Student: How can a minibinder grip a site where acidic side chains lie beside small hydrophobic patches, much of it on loops? The target is a PDZ domain-containing protein.

Target sequence: MLFVFQKYVEDFDPLSMFSSEQIAGRDVRQLRIKKVGPLDLAVEGGVDSPLGKLVVSAIYDGSSVDKHGGIVPGDEVMAVNGKVLTDSSLTEGENSLNLAWNSGGDWFELVIAVSPPKEYEDEVTFF

Starting binder: SNFASYESVSDDELRAWFRENPDAGRPRLRKVLEEGLPSKNPASRRQAERIARIGEEMERLMQ

The two are predicted to dock like this:
């Protein structure tokens, strides 16, 4: 088998972990993220918010998720290390991310749903 | 913080959420007022202003 560098796990089937309603027709991807910088993944939302889901709010330069490149602000975080987060509060989601980061091993796993295209950039680039 | 993600939530969905979640709504409204309204990101400010207006409307209706 040829060795291929990929951002996403190719044989992942989202219906193995989620209902079609949770997927909602989105592109759901599994990522293996090597721990080569700090975690530095900010999330917002949670089931205890009008968003009803955990959404990436910021990815900081030099973080492990930044270096991976397969996740961007606006994406939903649906699971971490096999733990489903679609019914998690913001605090529960943050704790689950930190637990996965502090577990042994040199990588961790995220499952994300890709956000719709934005009309605006995350920060204003013309200031 | 970045509140631009709330673009996917309609005004009617925001109203329904505040009506159905009074215990979670107050702390979330506080976060919006404290973090969203001062944001330098125009899209985040726009969403925070919308959420704040609707949240305060729903608090008044539920008095």
């Amino acid at each position: 088998m040829l060795f291929v560098f990929q951002k996403y796990v190719e044989d992942f089937d989202p219906l193995s972990m989620f209902s079609s309603e949770q997927i909602a027709g989105r592109d759901v991807r599994q990522l293996r993220i090597k721990k080569v910088g700090p975690l530095d993944l900010a999330v917002e939302g949670g089931v205890d918010s009008p968003l009803g889901k955990l959404v990436v709010s910021a990815i900081y330069d030099g973080s492990s998720v930044d270096k991976h490149g397969g996740i961007v602000p606006g994406d939903e975080v649906m699971a971490v290390n096999g733990k489903v987060l679609t019914d998690s509060s913001l605090t529960e989601g943050e704790n689950s991310l930190n637990l996965a980061w502090n577990s042994g091993g040199d990588w961790f796993e995220l499952v994300i749903a890709v956000s719709p295209p934005k009309e605006y950039e995350d920060e204003v680039t013309f200031f | 913080s970045n509140f631009a993600s709330y673009e996917s939530v309609s005004d009617d969905e925001l109203r329904a959420w505040f009506r159905e979640n009074p215990d979670a709504g107050r702390p979330r409204l506080r976060k919006v007022l404290e973090e969203g309204l001062p944001s330098k990101n125009p899209a985040s400010r726009r969403q925070a202003e919308r959420i704040a207006r609707i949240g305060e409307e729903m608090e008044r209706l539920m008095q």

Tutor: It has to accommodate charged groups while covering nonpolar surface. All structures and binding outcomes here are computed, so experiments might show something different. Each candidate is compared with the parent sequence, the best design so far, and only improvements carry forward.

Student: In what direction, if any, would Val9Ala with Arg28Ile move binding?

Tutor: Sharply downward, in the prediction. In the parent sequence, loop residue Val9 rests against target Leu51. Arg28, in helix 3, forms a salt bridge with target Asp48, touches Ser49 and hydrogen-bonds to the Gly45 and Asp48 backbones. The candidate has no reliable bound structure, and the two mutations' effects cannot be separated.

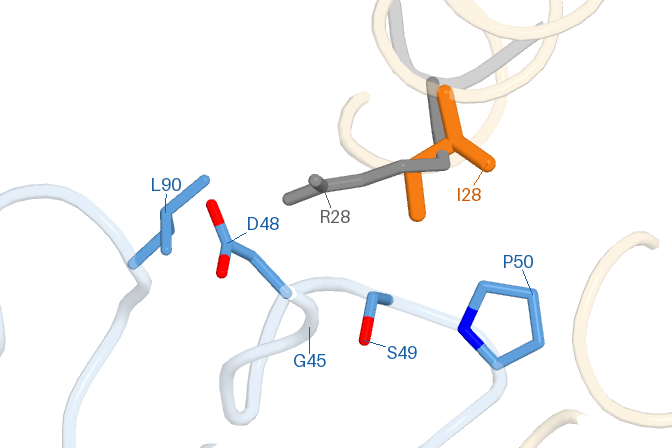
Arg28Ile overlaid on the earlier pose near target Gly45, Asp48 and Ser49, with the old side chain gray, the new one orange and target residues blue. Only one of the repeated predictions is pictured each time, with dashes for its possible hydrogen bonds; some don't hold up in repeat predictions, and the text doesn't count them.

Student: Does Tyr6Ser with Arg46Glu give better affinity than the parent sequence has?

Tutor: No, far poorer predicted affinity. Tyr6, in helix 1, covers target Pro50 and Leu51, while Arg46, in helix 4, has no steady target contact. No convincing complex emerges. Losing the aromatic ring is a plausible cause, though the charge reversal could contribute.

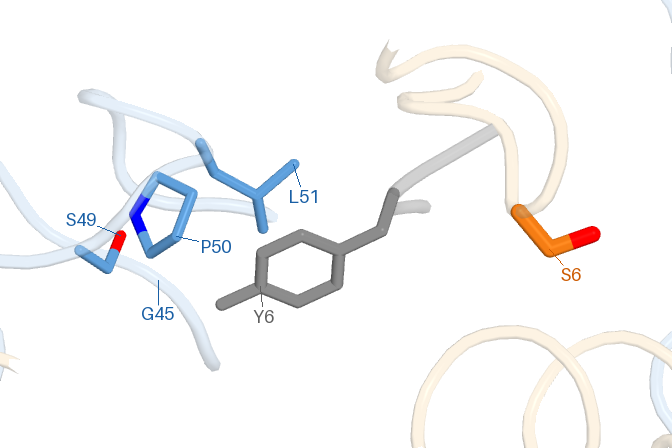
Tyr6Ser overlaid on the earlier pose beside target Pro50 and Leu51.

Student: Does the Ser5Val candidate bind less or more avidly?

Tutor: Much more avidly, as modelled, so it becomes the parent sequence. Ser5, in helix 1, hydrogen-bonds to target Glu44 and touches Leu51. Valine instead nestles against the target's strand residues Glu44, Val55 and Ser57, which probably suit its compact nonpolar branch. Binder Tyr6 now touches and hydrogen-bonds to target Glu44, and binder Ala24 meets target Asp48.

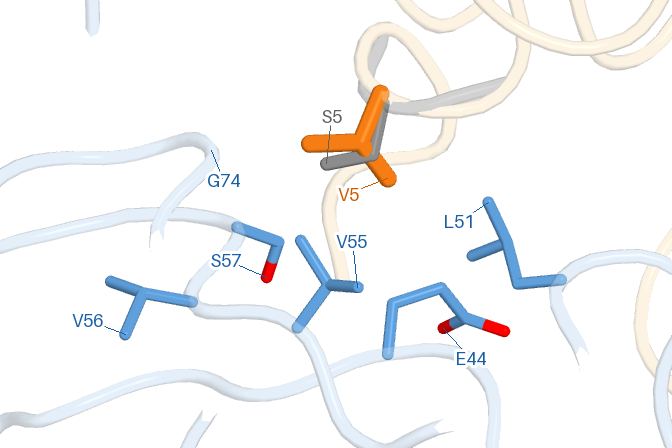
Ser5Val near target Glu44, Val55 and Ser57, with the old binder overlaid on the new pose.

Student: Is Asn41Glu likely to hurt the interaction?

Tutor: No, predicted binding stays about the same. This loop asparagine only grazes target Phe126, and glutamate finds no lasting partner. Binder Asn2 loses its hydrogen bond to the target Ser57 backbone, apparently at little cost.

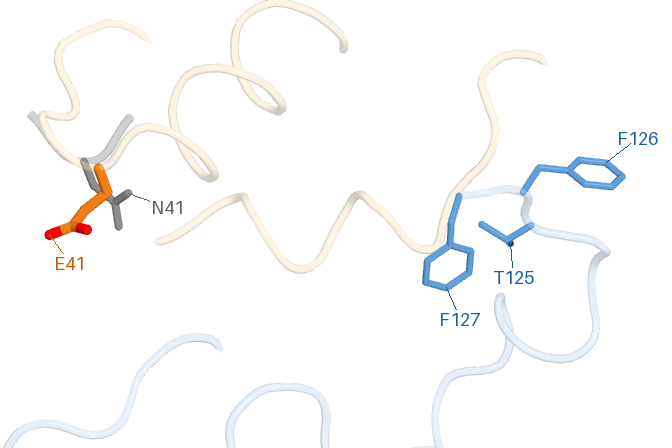
Asn41Glu near target Thr125, Phe126 and Phe127.

Student: Which way would Leu14Val move binding?

Tutor: Steeply downward, by the prediction. Both side chains reach target Pro50 from helix 2, but the binder shifts, and target Glu44 loses its contact with binder Phe3 and its salt bridge with binder Lys31. Perhaps the shorter valine can reach the proline only by displacing the rest of the interface.

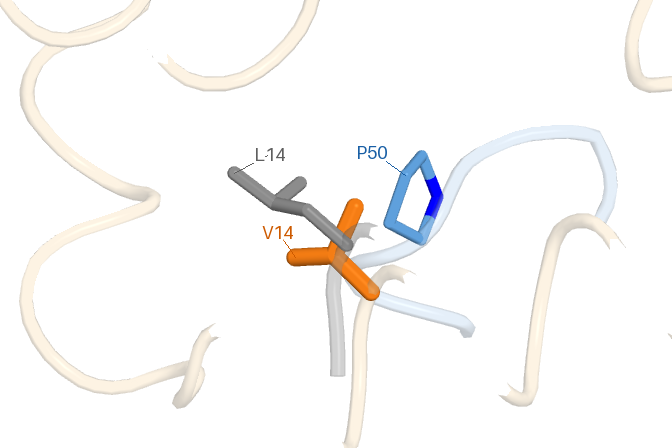
Leu14Val beside target Pro50.

Student: Does Ser1Asp with Tyr6Phe improve affinity?

Tutor: No, computed affinity is far poorer. The binder's terminal Ser1 merely brushes target Glu44, whereas Tyr6 hydrogen-bonds to it. The candidate cannot be placed with confidence. Phenylalanine lacks the bonding hydroxyl, and aspartate could repel the glutamate, so either may be responsible.

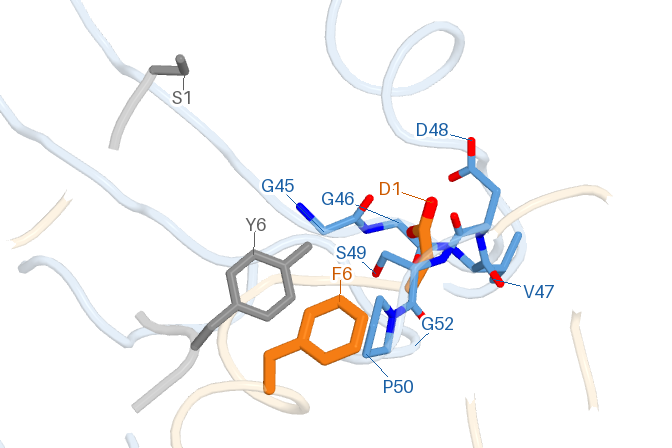
Tyr6Phe and Ser1Asp overlaid on the earlier pose, with target Gly45, Asp48, Ser49 and Pro50.

Student: Would Ser8Leu bind less or more avidly than the parent sequence?

Tutor: Less avidly, the prediction says. Ser8, in helix 1, skims target Leu51, while leucine only skims target Gly74, and binder Ala24 loses touch with target Asp48. The added hydrophobic bulk seems to find nothing to fill.

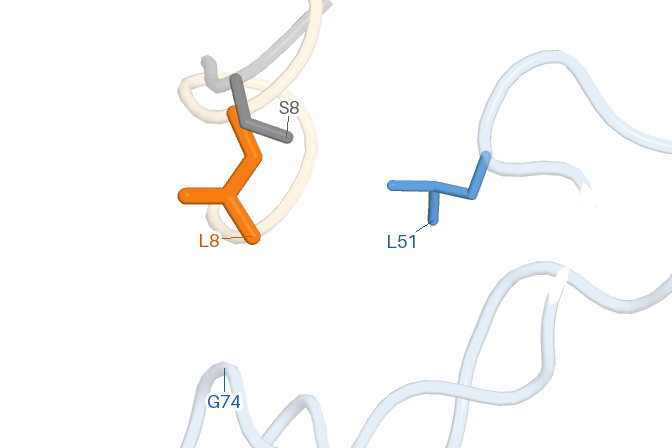
Ser8Leu near target Leu51 and Gly74.

Student: Could you tell me whether Trp17His with Ala24Lys is likely to hurt?

Tutor: Yes, it is predicted to hurt badly. Trp17, in helix 2, spans target Asp48, Ser49 and Pro50 and hydrogen-bonds to the Ser49 backbone. Histidine loses that bond and the Asp48 contact. In helix 3, lysine touches target Asp48 as alanine does, while elsewhere binder Phe3 leaves target Glu44. The smaller ring is the likelier cause, but it is not isolated.

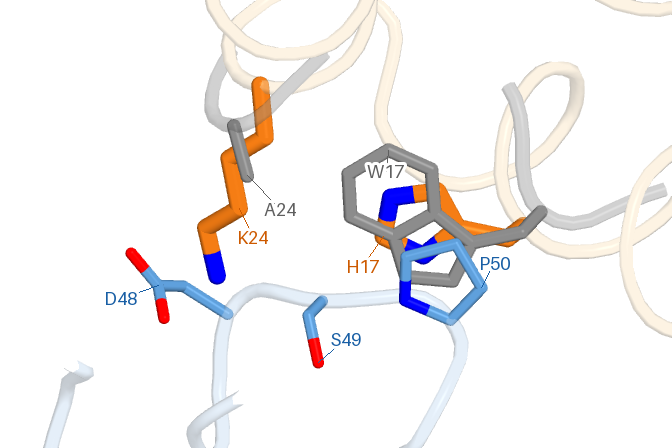
Trp17His and Ala24Lys beside target Asp48, Ser49 and Pro50.

Student: In what direction would Tyr6Phe with Arg46Ala take binding?

Tutor: Far downward, as computed. No dependable pose results. Binder Arg46 has no stable target partner, while Tyr6 lies against target Glu44, Pro50 and Leu51. Both phenylalanine candidates fare poorly, suggesting that the hydroxyl's bond to Glu44 matters, although each carries a second mutation.

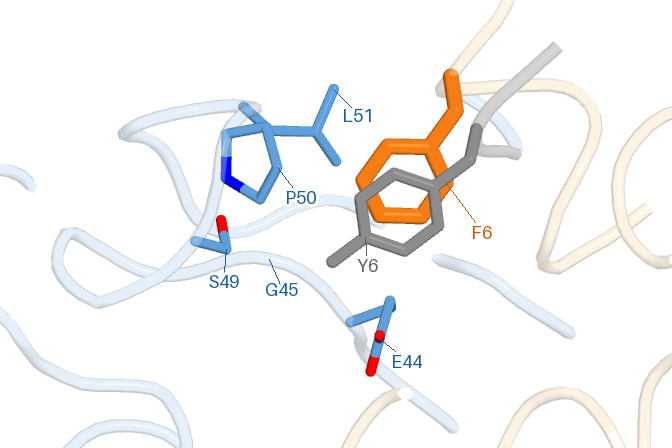
Tyr6Phe near target Glu44, Pro50 and Leu51.

Student: Does Ala4Asp give better affinity?

Tutor: No, about equal predicted affinity. Ala4, in helix 1, makes no persistent target contact, and aspartate hardly reaches target Ser57. The new charge probably stays in water.

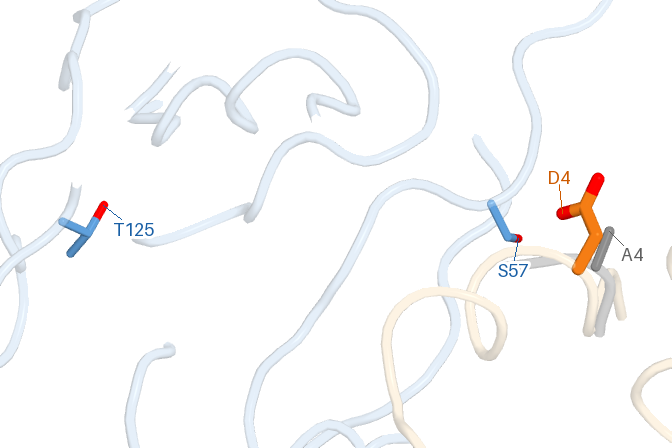
Ala4Asp near target Ser57 and Thr125.

Student: Does the candidate with Glu7Arg and Arg28Phe bind less or more avidly?

Tutor: More avidly in the prediction, and both mutations join the parent sequence. In helix 1, Glu7 has no steady target partner, and arginine just brushes target Lys118. Arg28 gives up its salt bridges to target Glu44 and Asp48 and its backbone hydrogen bonds, while phenylalanine lies against target Ser49 and Pro50. Binder Phe3 and Lys31 lose contact with target Glu44 and Leu90, respectively. Covering proline with a ring may outweigh those polar bonds, and Arg7 may suit the generally acidic site, but neither mutation can take the credit alone.

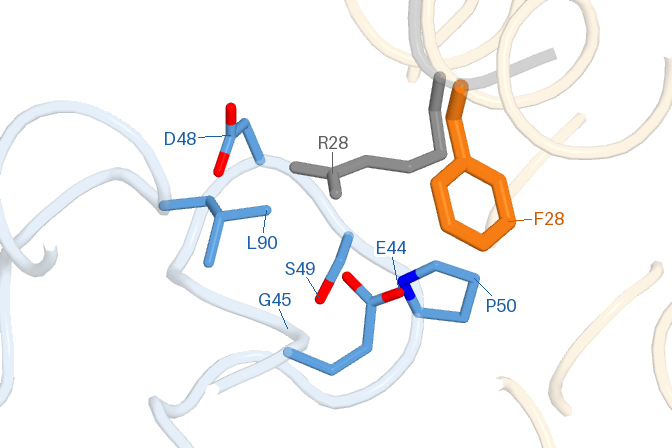
Arg28Phe near target Glu44, Asp48, Ser49 and Pro50.

Student: Is Ala24Gln likely to weaken the interaction?

Tutor: No, it is expected to stay about the same. Glutamine touches target Asp48 just as alanine does, while binder Trp17 loses its contact there. The longer side chain seems to bring no net benefit.

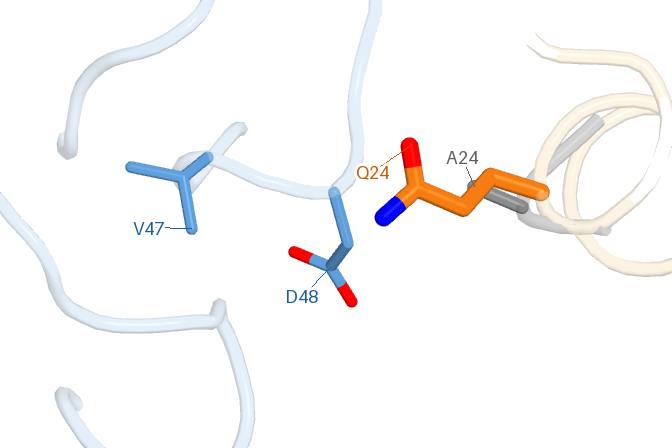
Ala24Gln beside target Val47 and Asp48.

Student: Where would Val5Tyr with Trp17Met move binding?

Tutor: Strongly downward, as modelled. There is no trustworthy complex to inspect. Tyrosine may be too large for valine's place against target Glu44, Val55 and Ser57, and methionine cannot supply tryptophan's broad ring or its hydrogen bond to the target Ser49 backbone. Either could explain the result.

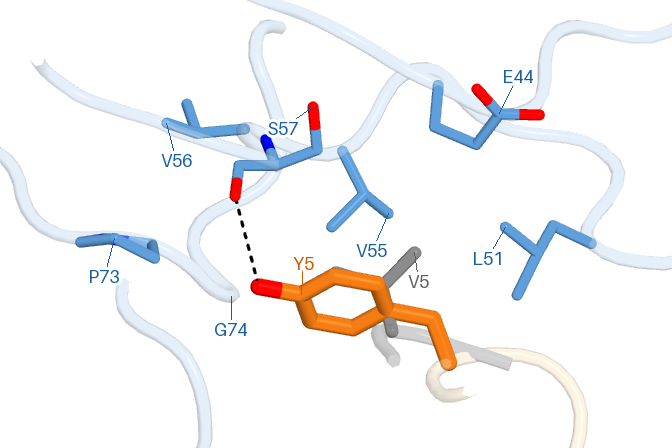
Val5Tyr near target Glu44, Val55 and Ser57.

Student: Does Phe3Leu with Arg7Ala offer better affinity than the parent sequence?

Tutor: No, computed affinity is about equal. In helix 1, leucine settles against target Glu44, which Phe3 only grazes. Alanine drops arginine's faint contact with target Lys118, and binder Asn2 no longer rests on target Ser57. Arg7 thus looks dispensable, hinting that Phe28 drives the earlier gain, unless leucine compensates here.

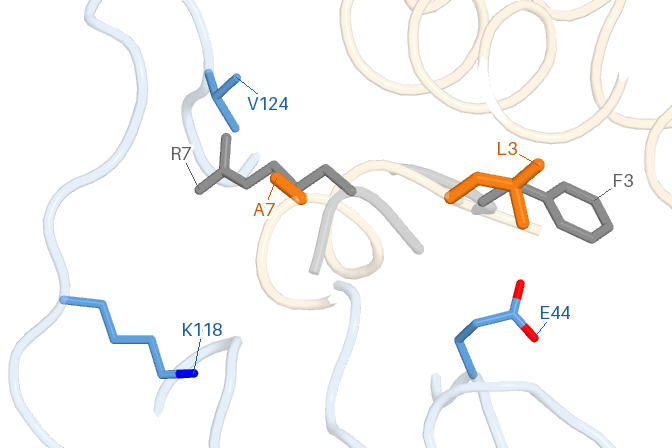
Arg7Ala and Phe3Leu near target Glu44, Lys118 and Val124.

Student: Would Tyr6Leu with Phe28Met bind less or more avidly?

Tutor: Far less avidly, by the prediction. In the parent sequence, Tyr6 hydrogen-bonds to target Glu44 and the Gly45 backbone, and both binder rings touch target Pro50. The candidate has no well-defined placement. Both replacements are hydrophobic, so nonpolar character alone seems insufficient at one or both positions.

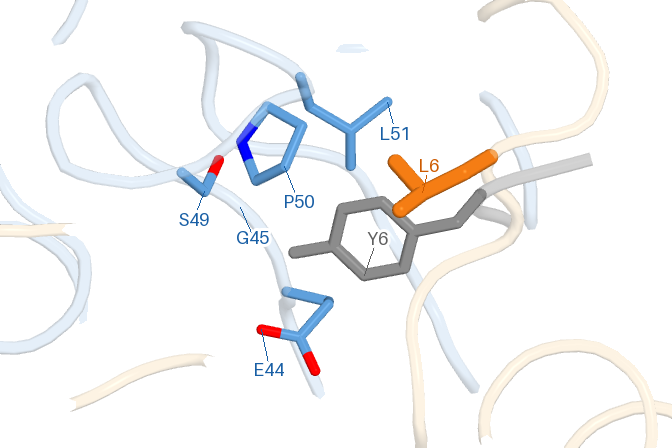
Tyr6Leu overlaid on the earlier pose near target Glu44, Gly45, Pro50 and Leu51.

Student: Is Val9Glu likely to hurt the interaction?

Tutor: Yes, the predicted damage is large. Binder Val9 sits against target Pro50 and Leu51, and with glutamate no credible bound arrangement appears. Pressing a carboxylate onto that nonpolar patch probably strips away water without offering a partner in return.

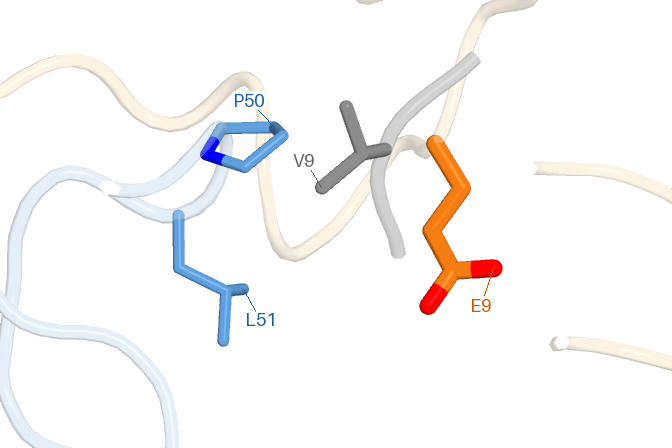
Val9Glu overlaid on the earlier pose beside target Pro50 and Leu51.

Student: Which candidate ranks best overall?

Tutor: The one carrying Ser5Val, Glu7Arg and Arg28Phe. Its predicted binding is far better than the starting binder's, and its interface is modelled with confidence.

Its sequence: SNFAVYRSVSDDELRAWFRENPDAGRPFLRKVLEEGLPSKNPASRRQAERIARIGEEMERLMQ

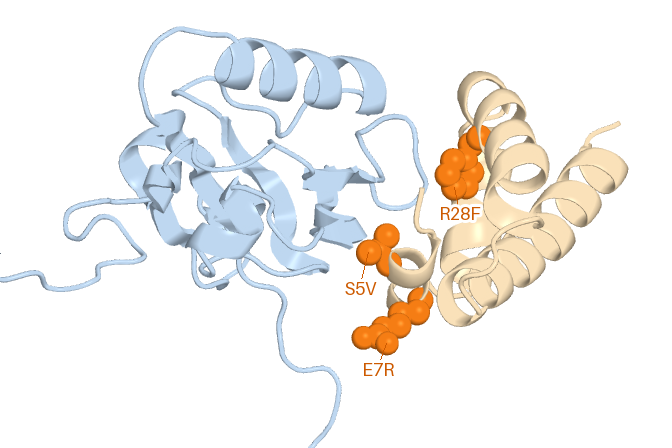
The whole final complex, with the target pale blue, the binder pale orange and the side chains changed by Ser5Val, Glu7Arg and Arg28Phe as orange spheres.

Student: So what does this target want from a binder?

Tutor: The predictions favor close nonpolar cover around target Pro50 and Leu51. On the binder, that means a hydrophobic Val9, the full reach of Leu14, and rings at Tyr6, Trp17 and Phe28, though the evidence for the rings comes from paired mutations. A compact Val5 suits the neighboring target strands.

The favored design also meets the target's polar groups. Binder Tyr6 and Lys31 engage target Glu44, while binder Asn2, Tyr6 and Trp17 hydrogen-bond to the target backbone at Ser57, Gly45 and Ser49, respectively. A salt bridge to target Asp48 appears optional, and binder positions 3, 4, 7, 24 and 41 tolerate some change.

The predictions argue against a negative charge at binder position 9, a shorter side chain at 14 and leucine at 8. Less certainly, they disfavor bulk at 5, replacing Trp17, or removing the ring or hydroxyl of Tyr6.